Editing a minibinder against a Centruroides choline O-acetyltransferase-like protein

The binder covers a largely hydrophobic strand and its neighboring loops on the target, a choline O-acetyltransferase-like protein from Centruroides, possibly shown as a single domain. Every structure and effect described here comes from a computer model's assessment of the interface, and none is measured.

Target sequence: MVDSLELNVFNFNDYGKEFLEKQRICLDVFIQLCLQLTYFRMHGKMTATYENAALRKFRFGRIDNSRASSQEALEFSKSMLDPSLSQTEKWDKFQKAVKKQTEILLYTINGEGPDNHLLCLKEMADLHGLEEPALYRTDYYKEFMKFRLATSQLPTTYDIVVGYGPAVPDGYGCSYNPLQDRILFCISSFKNDTSTDSEKFAQNLQVSLMELKELCESAKTAVSTSLPTKAAVKVEAKKIKLIE

Starting binder, 71 residues: PKEIDPEVGGDNVRVIWIKSEKDGREFLVEIRDEDGEIVFIIAIILNSKIKDEEVIEILKEVLKHLLGVSD

Folding the sequences together gives this model.
Amino acid sequence: MVDSLELNVFNFNDYGKEFLEKQRICLDVFIQLCLQLTYFRMHGKMTATYENAALRKFRFGRIDNSRASSQEALEFSKSMLDPSLSQTEKWDKFQKAVKKQTEILLYTINGEGPDNHLLCLKEMADLHGLEEPALYRTDYYKEFMKFRLATSQLPTTYDIVVGYGPAVPDGYGCSYNPLQDRILFCISSFKNDTSTDSEKFAQNLQVSLMELKELCESAKTAVSTSLPTKAAVKVEAKKIKLIE
Amino acid sequence: PKEIDPEVGGDNVRVIWIKSEKDGREFLVEIRDEDGEIVFIIAIILNSKIKDEEVIEILKEVLKHLLGVSD
């Protein structure tokens, strides 16, 4: 496992937290959609995305933040790859994806996401020696639980990079540390999986980040209040208290 | 390379300080299951301007976040 792991440190220097705050877009929501777009660009499909505290599964198999793959994110991703659509049309799709991703984040923060409930039922069956419910053996559920994007925002303002492996053999791990004027990424994949490529992922991520910057600038949304940045600030404030 | 005790994660977490030849501080974190098999690897790279006394505290904060351990 260790020998097959590839880590690609990617320093994105064009913009960082300051730009996103001026757009009034939650930093975490923006980067999550950008990672999903990047995956879609490379693989032609959306995938289950695991967000935040990716390692808590080792204690109880818990998934703190998950499910960034929505129909709105798919439509947004398709629109960005469609040269026949105007920037206005792409902006509309983007705004809908941002709204949905923000709702997913809020559900997860409140513990209302379906993944924690499903995991709890599975753990209780195992603990009591009961046969695993049939849902967990379906191809749909197995695909639903393949987190090919395992992501985490770092809880610090220090200039540090953290890298960790993918959650599944054919997945990517992605950490991000948003600083004031840049974003530090570490993209991982397994070398022995020919369907993934961490270097290509980083290259496509740069393209996606620049395209989204251009999209935001073309919409002239710097003073818009249509995006709910306050909900994301509550999450960030909790992390800051832990750093104190 | 030197093993350090981050005081986080108990017996299942092993932290190895992998010092680069000249700059920076690199750490490898091995997470093992009950059978002693490595189930997860974390690489942590700190800026060289961070003082040695700050390194341990930063590692603890990062590991607590990644492992979901609260004080």

Initially, the binder's third strand pairs with the target's backbone at Val161 and Gly163, while its helix lies against target Leu55, Pro155 and Tyr158. Each mutant is compared with the working design, the best binder so far, and its edits are kept only if it does better.

Is the I45T, N47T mutant better, worse or a tie?

Prediction: Worse. Binder Ile45 pairs with target Val161, and binder Asn47 rests on target Asp159. With two threonines in this strand, the model cannot place the binder reliably, so contacts cannot explain the loss.

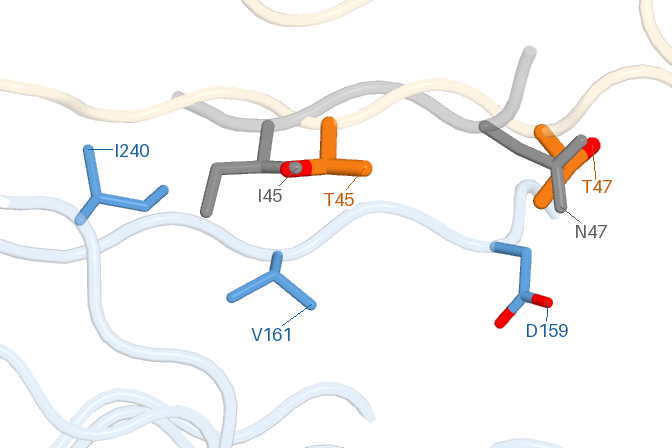
I45T and N47T near target Asp159, Val161 and Ile240, with old side chains gray, new ones orange and target residues blue. Each close-up shows one of several predicted models, with close polar atoms joined by dashes; the text counts only contacts that most of the models share.

Are I42F and H65Y together neutral for binding?

Prediction: No, they are beneficial. The binder shifts, and strand position 42 trades target Leu55 for Val162, a nonpolar partner suited to phenylalanine. On the helix, Tyr65 hydrogen-bonds to target Arg56 instead of the Gln153 backbone. Either edit could be responsible, and both are kept.

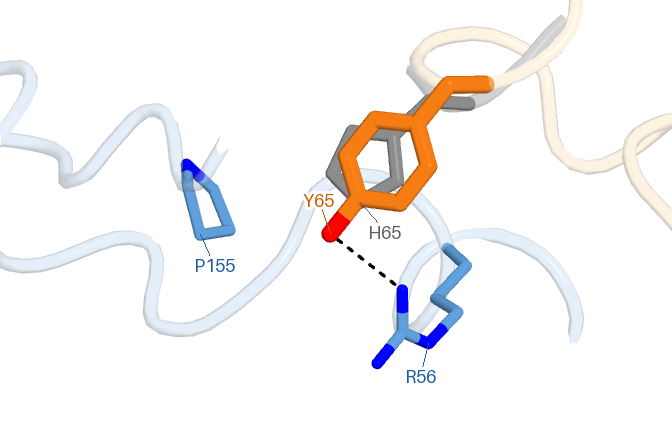
H65Y beside target Arg56 and Pro155, with the old binder overlaid on the new pose.

What is the verdict on F42Y, A43G and L66P?

Prediction: Unfavorable, with weaker binding. Binder Tyr42 adds contact with target Tyr164, and Gly43 retains the backbone bond to target Gly163. However, Pro66 gives up leucine's hold on target Leu55 and Leu154. Proline can disrupt a helix and glycine can loosen a strand, so either may contribute.

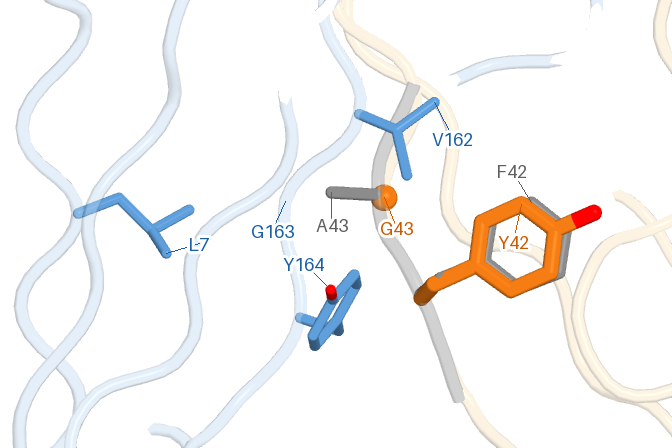
F42Y and A43G with target Leu7, Val162, Gly163 and Tyr164.

Would E61D and L66E hurt how the binder sticks?

Prediction: No, there is likely no real effect. The binder's shorter Asp61 still hydrogen-bonds to target Tyr158. Glu66 exchanges leucine's nonpolar contacts for a hydrogen bond to target Tyr164, which may compensate. The working design stands.

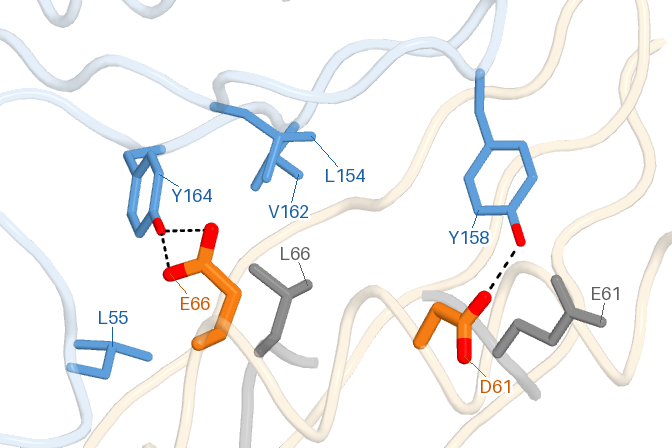
L66E and E61D with target Leu55, Leu154, Tyr158 and Tyr164.

Would I44L, Y65H and L66F weaken the binder's grip?

Prediction: No, they would improve it. Binder Leu44 settles on target Ile160, where isoleucine only grazed the strand. The restored His65 hydrogen-bonds to target Ser152 and the Gln153 backbone. Phe66 spans target Ala54, Val162 and Tyr164, plausibly filling that nonpolar patch better than leucine. All three are kept, with the credit undivided.

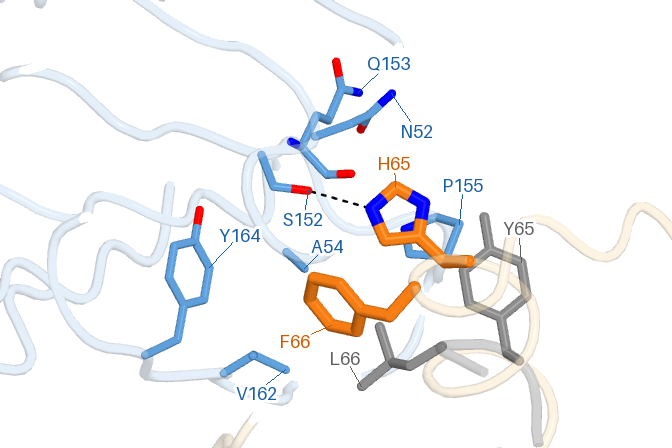
L66F and Y65H with target Ala54, Ser152, Gln153, Val162 and Tyr164.

How does the E26I, F66L mutant rate: better, worse or tied?

Prediction: Worse. Position 26, on the binder's second strand, goes from brushing target Ile240 to having no stable partner. Leu66 reaches target Ala54 but loses Val162 and Tyr164, making the missing ring the likelier cause.

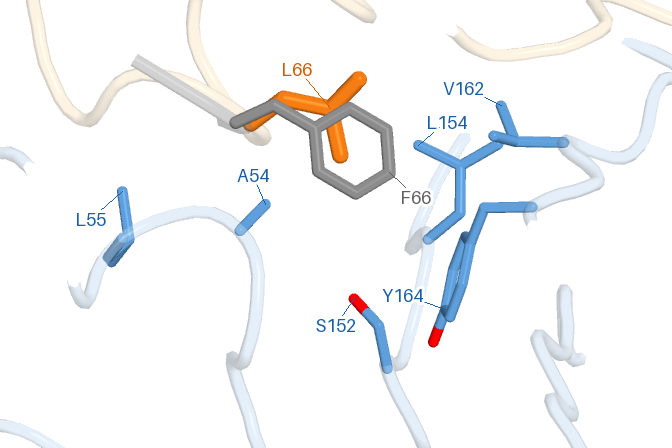
F66L with target Ala54, Val162 and Tyr164.

Is combining L44I and L46F a neutral change?

Prediction: Yes, about neutral. Binder position 44 moves from target Ile160 to Val162, while Phe46 lies on Ile160 as leucine did. Both remain hydrophobic, which seems sufficient here.

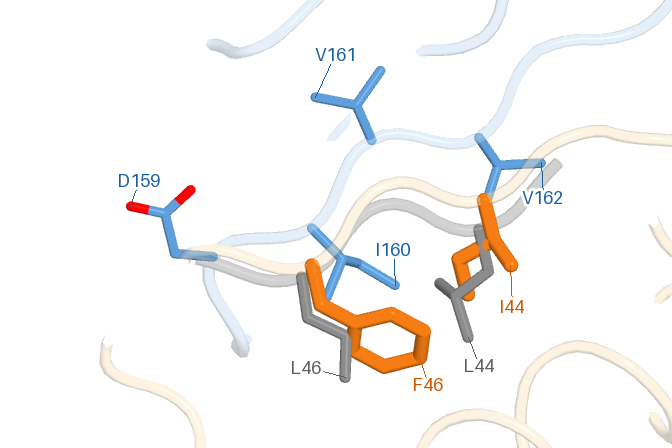
L44I and L46F along target Asp159, Ile160, Val161 and Val162.

What should we expect from E26I, I58K and F66L?

Prediction: Weaker binding. Binder Ile26 again finds no lasting partner, and Leu66 moves to target Leu154 and Ile160 as the pose changes. On the helix, Lys58 keeps target Tyr158 but loses Ile160, a poor neighbor for a charge. The other two edits already scored worse together, so lysine's share is unclear.

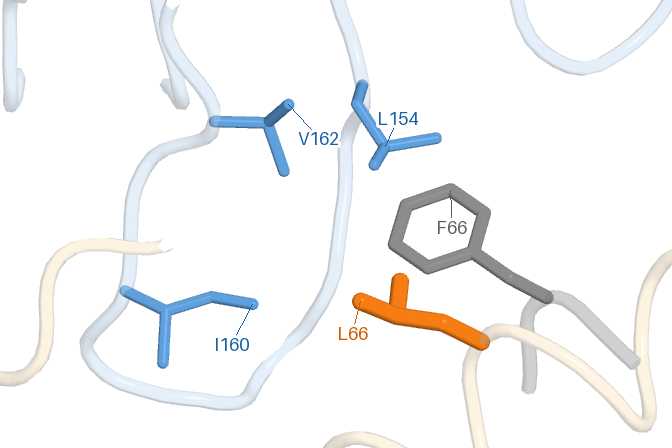
F66L with target Leu154, Ile160 and Val162, the old binder superimposed on the new pose.

Would G24W, A43Y and I58R make the binder stick less well?

Prediction: Yes, they are expected to hurt. Binder Trp24 reaches target Val9, which glycine did not, and Tyr43 adds packing on target Leu7 and Gly163. Arg58 hydrogen-bonds to target Tyr158 but, like lysine, loses Ile160. That loss, along with others as the binder shifts, may outweigh the gains.

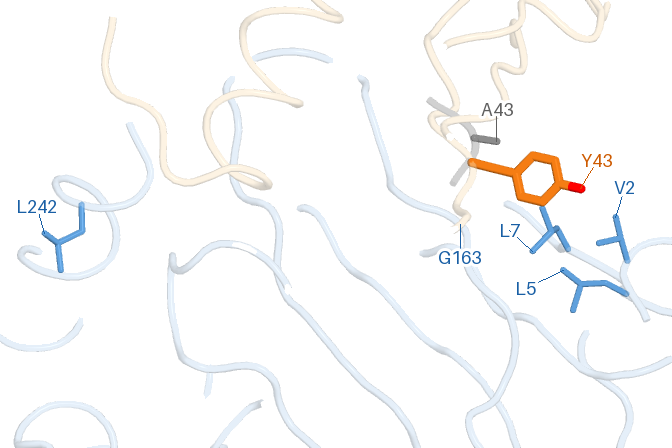
A43Y with target Leu5, Leu7 and Gly163.

Would F40Y and E61S loosen the binder's hold?

Prediction: Yes, by a large margin. At strand position 40, the added hydroxyl accompanies a move from target Ala54 and Tyr164 to Leu55. Binder Ser61, perhaps too short, loses glutamate's hydrogen bond to target Thr156 and only grazes Pro155. Either loss could dominate.

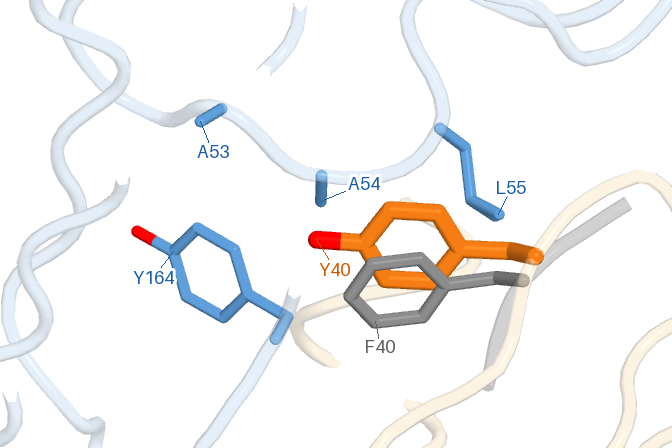
F40Y with target Ala54, Leu55 and Tyr164.

Better, worse or a tie for A43Y with I45F?

Prediction: Better. Both binder positions keep their backbone bonds, to target Gly163 and Val161 respectively. Tyr43 now reaches target Leu7, and Phe45 trades target Ile240 for Leu7 and Val161. The rings probably help by covering hydrophobic surface beside the paired strands. Both join the working design.

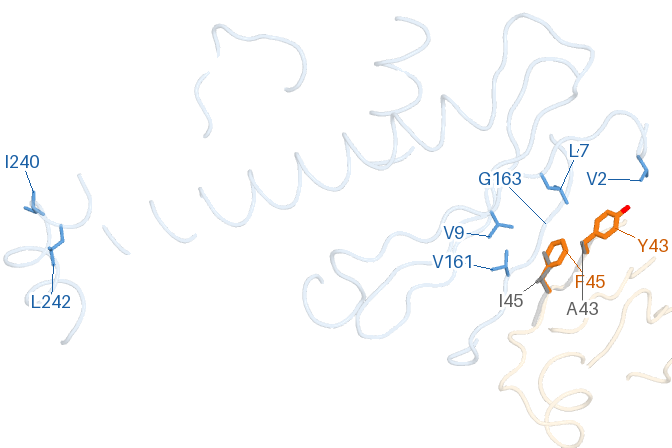
I45F and A43Y with target Leu7, Val161, Gly163 and Ile240.

Do G9L and F40E leave binding unchanged?

Prediction: No, they are highly detrimental. Binder loop position 9 has no consistent target contact as either residue. Glu40 abandons phenylalanine's packing on target Ala54, Leu55 and Tyr164, touching target Phe58 instead. Replacing an engaged ring with a charge is the likely cost, though the loop edit could affect folding.

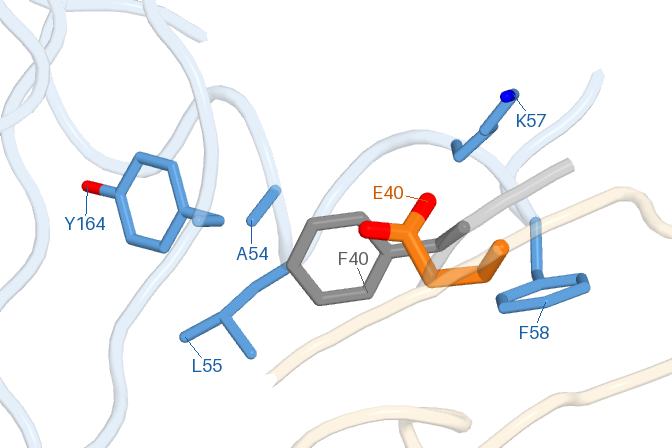
F40E with target Ala54, Leu55, Phe58 and Tyr164.

What is the verdict on G24W with E61N?

Prediction: Favorable, as binding improves. Binder Trp24 again finds target Val9. Asn61, with its uncharged amide, replaces the bond to target Thr156 with bonds to Tyr158 and the Glu244 backbone. The pose shifts, and binder Phe40 leaves target Ala54 and Tyr164. Both edits are kept. With G24W and A43Y now each part of an improvement, I58R looks the likeliest cause of their earlier setback.

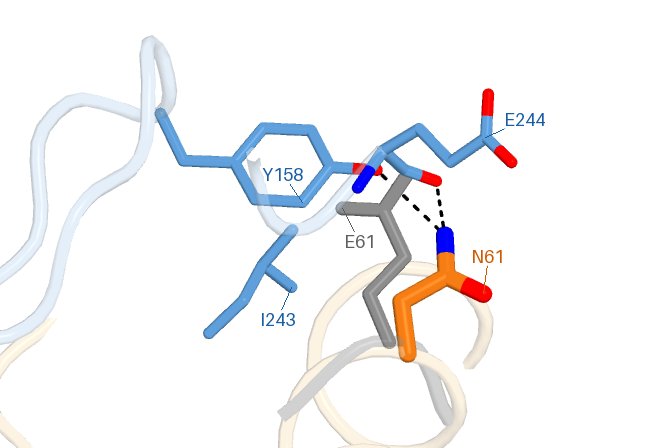
E61N with target Tyr158, Ile243 and Glu244, the old binder overlaid on the new pose.

Would E26I and F40E hurt attachment to the target?

Prediction: No, probably little changes. Binder Phe40 no longer has a regular partner in this working design, so glutamate, which just brushes target Tyr164, has little packing to destroy. Ile26 gains target Ile240, while binder Asn61 loses target Glu244. An edit's cost apparently depends on the pose it enters.

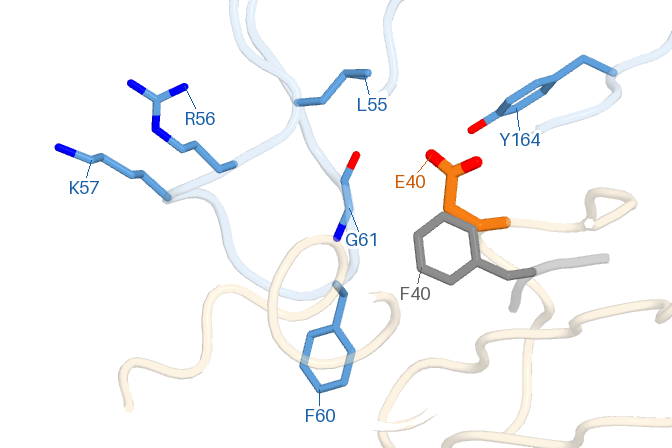
F40E with target Leu55, Arg56, Lys57 and Tyr164.

Would L44M and L46F weaken the grip?

Prediction: No, binding should hold steady. The binder's flexible Met44 only skims the target strand where leucine sat on Val162, and Phe46 retains target Ile160. Binder Phe66 picks up target Val162, possibly making up the difference.

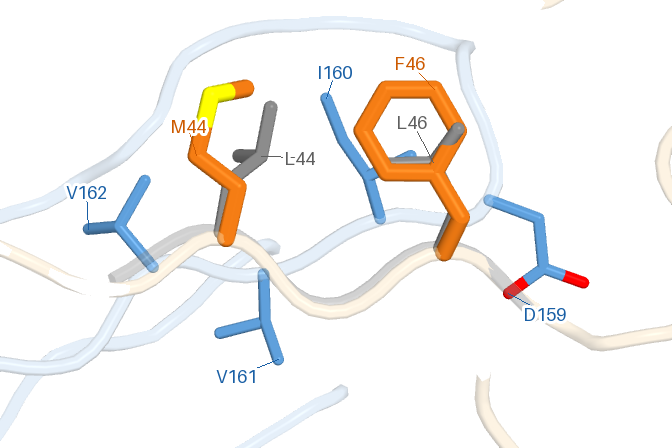
L44M and L46F beside target Ile160, Val161 and Val162.

Is the L46Q, G68M mutant better, worse or level?

Prediction: Level. Binder Gln46 still rests on target Ile160 despite its polar tip, suggesting a tolerant position. Loop position 68 has no persistent target contact before or after.

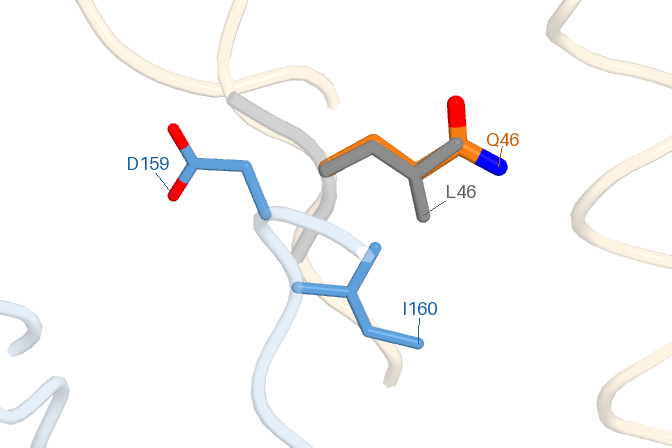
L46Q with target Asp159 and Ile160.

Are F45M and I58L neutral as far as binding goes?

Prediction: No, they are strongly detrimental. Binder Met45 keeps target Val9 and Val161, including the backbone bond, but loses the ring's contacts with Leu7 and Cys186. Leu58 keeps target Tyr158 but loses Ile160, and binder Trp24 leaves target Val9 as the pose shifts. Both replacements are hydrophobic, so shape seems to matter at one or both sites.

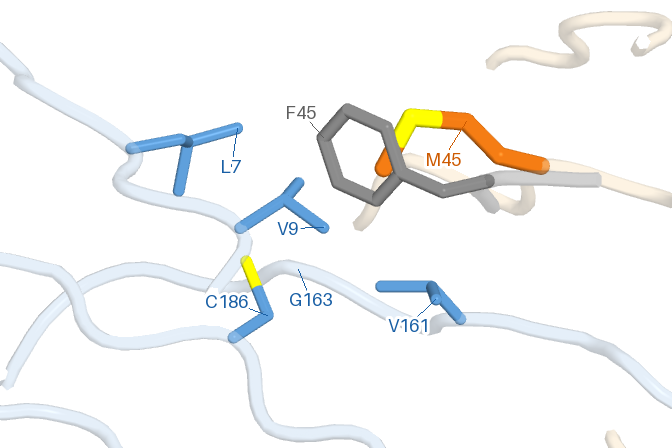
F45M with target Leu7, Val9, Val161 and Cys186.

How does V39L with L46F fare?

Prediction: Neutral, with binding essentially unchanged. Neither valine nor leucine at binder strand position 39 holds a target contact, and Phe46 once more stands in for leucine on target Ile160.

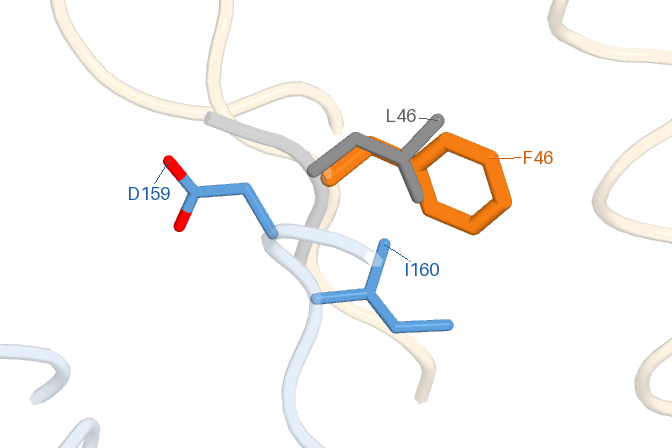
L46F beside target Asp159 and Ile160.

The best design overall is the one reached by adding G24W and E61N. It carries G24W, I42F, A43Y, I44L, I45F, E61N and L66F, with His65 back to its starting identity. It is predicted to bind far better than the start, and its interface is modelled with confidence.

Final binder: PKEIDPEVGGDNVRVIWIKSEKDWREFLVEIRDEDGEIVFIFYLFLNSKIKDEEVIEILKNVLKHFLGVSD

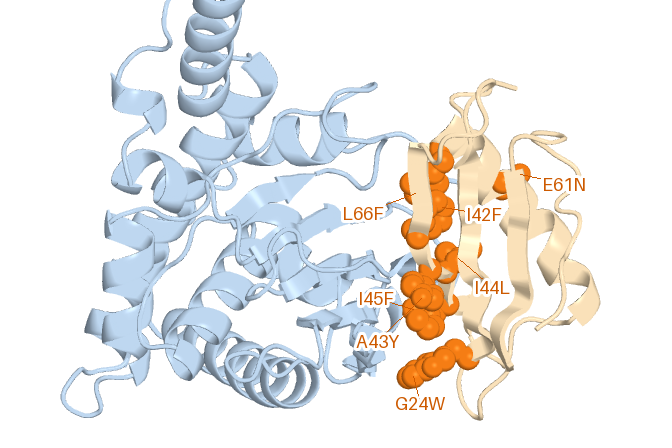
The final complex, with the target pale blue, the binder pale orange and side chains that differ from the start as orange spheres.

What does this target want from a binder? The predictions favor a strand whose positions 43, 45 and 47 pair with the target's backbone at Gly163, Val161 and Asp159. They favor aromatic side chains beside that pairing: binder Tyr43, Phe45 and Trp24 cover target Leu7, Val9, Val161 and Cys186. On the strand's other face, binder Phe42 and a hydrophobic residue at 44 meet target Val162, while position 46 accepts leucine, phenylalanine or glutamine.

On the binder's helix, the predictions favor isoleucine at 58 against target Tyr158 and Ile160, a hydrogen-bonding asparagine at 61, and His65 and Phe66 beside target Leu154. They argue against lysine, arginine or leucine at binder 58, threonine or methionine at 45, proline or a return to leucine at 66, and replacing Phe40 while it is packed against the target. Because every mutant combines edits, these preferences for single positions remain inferences.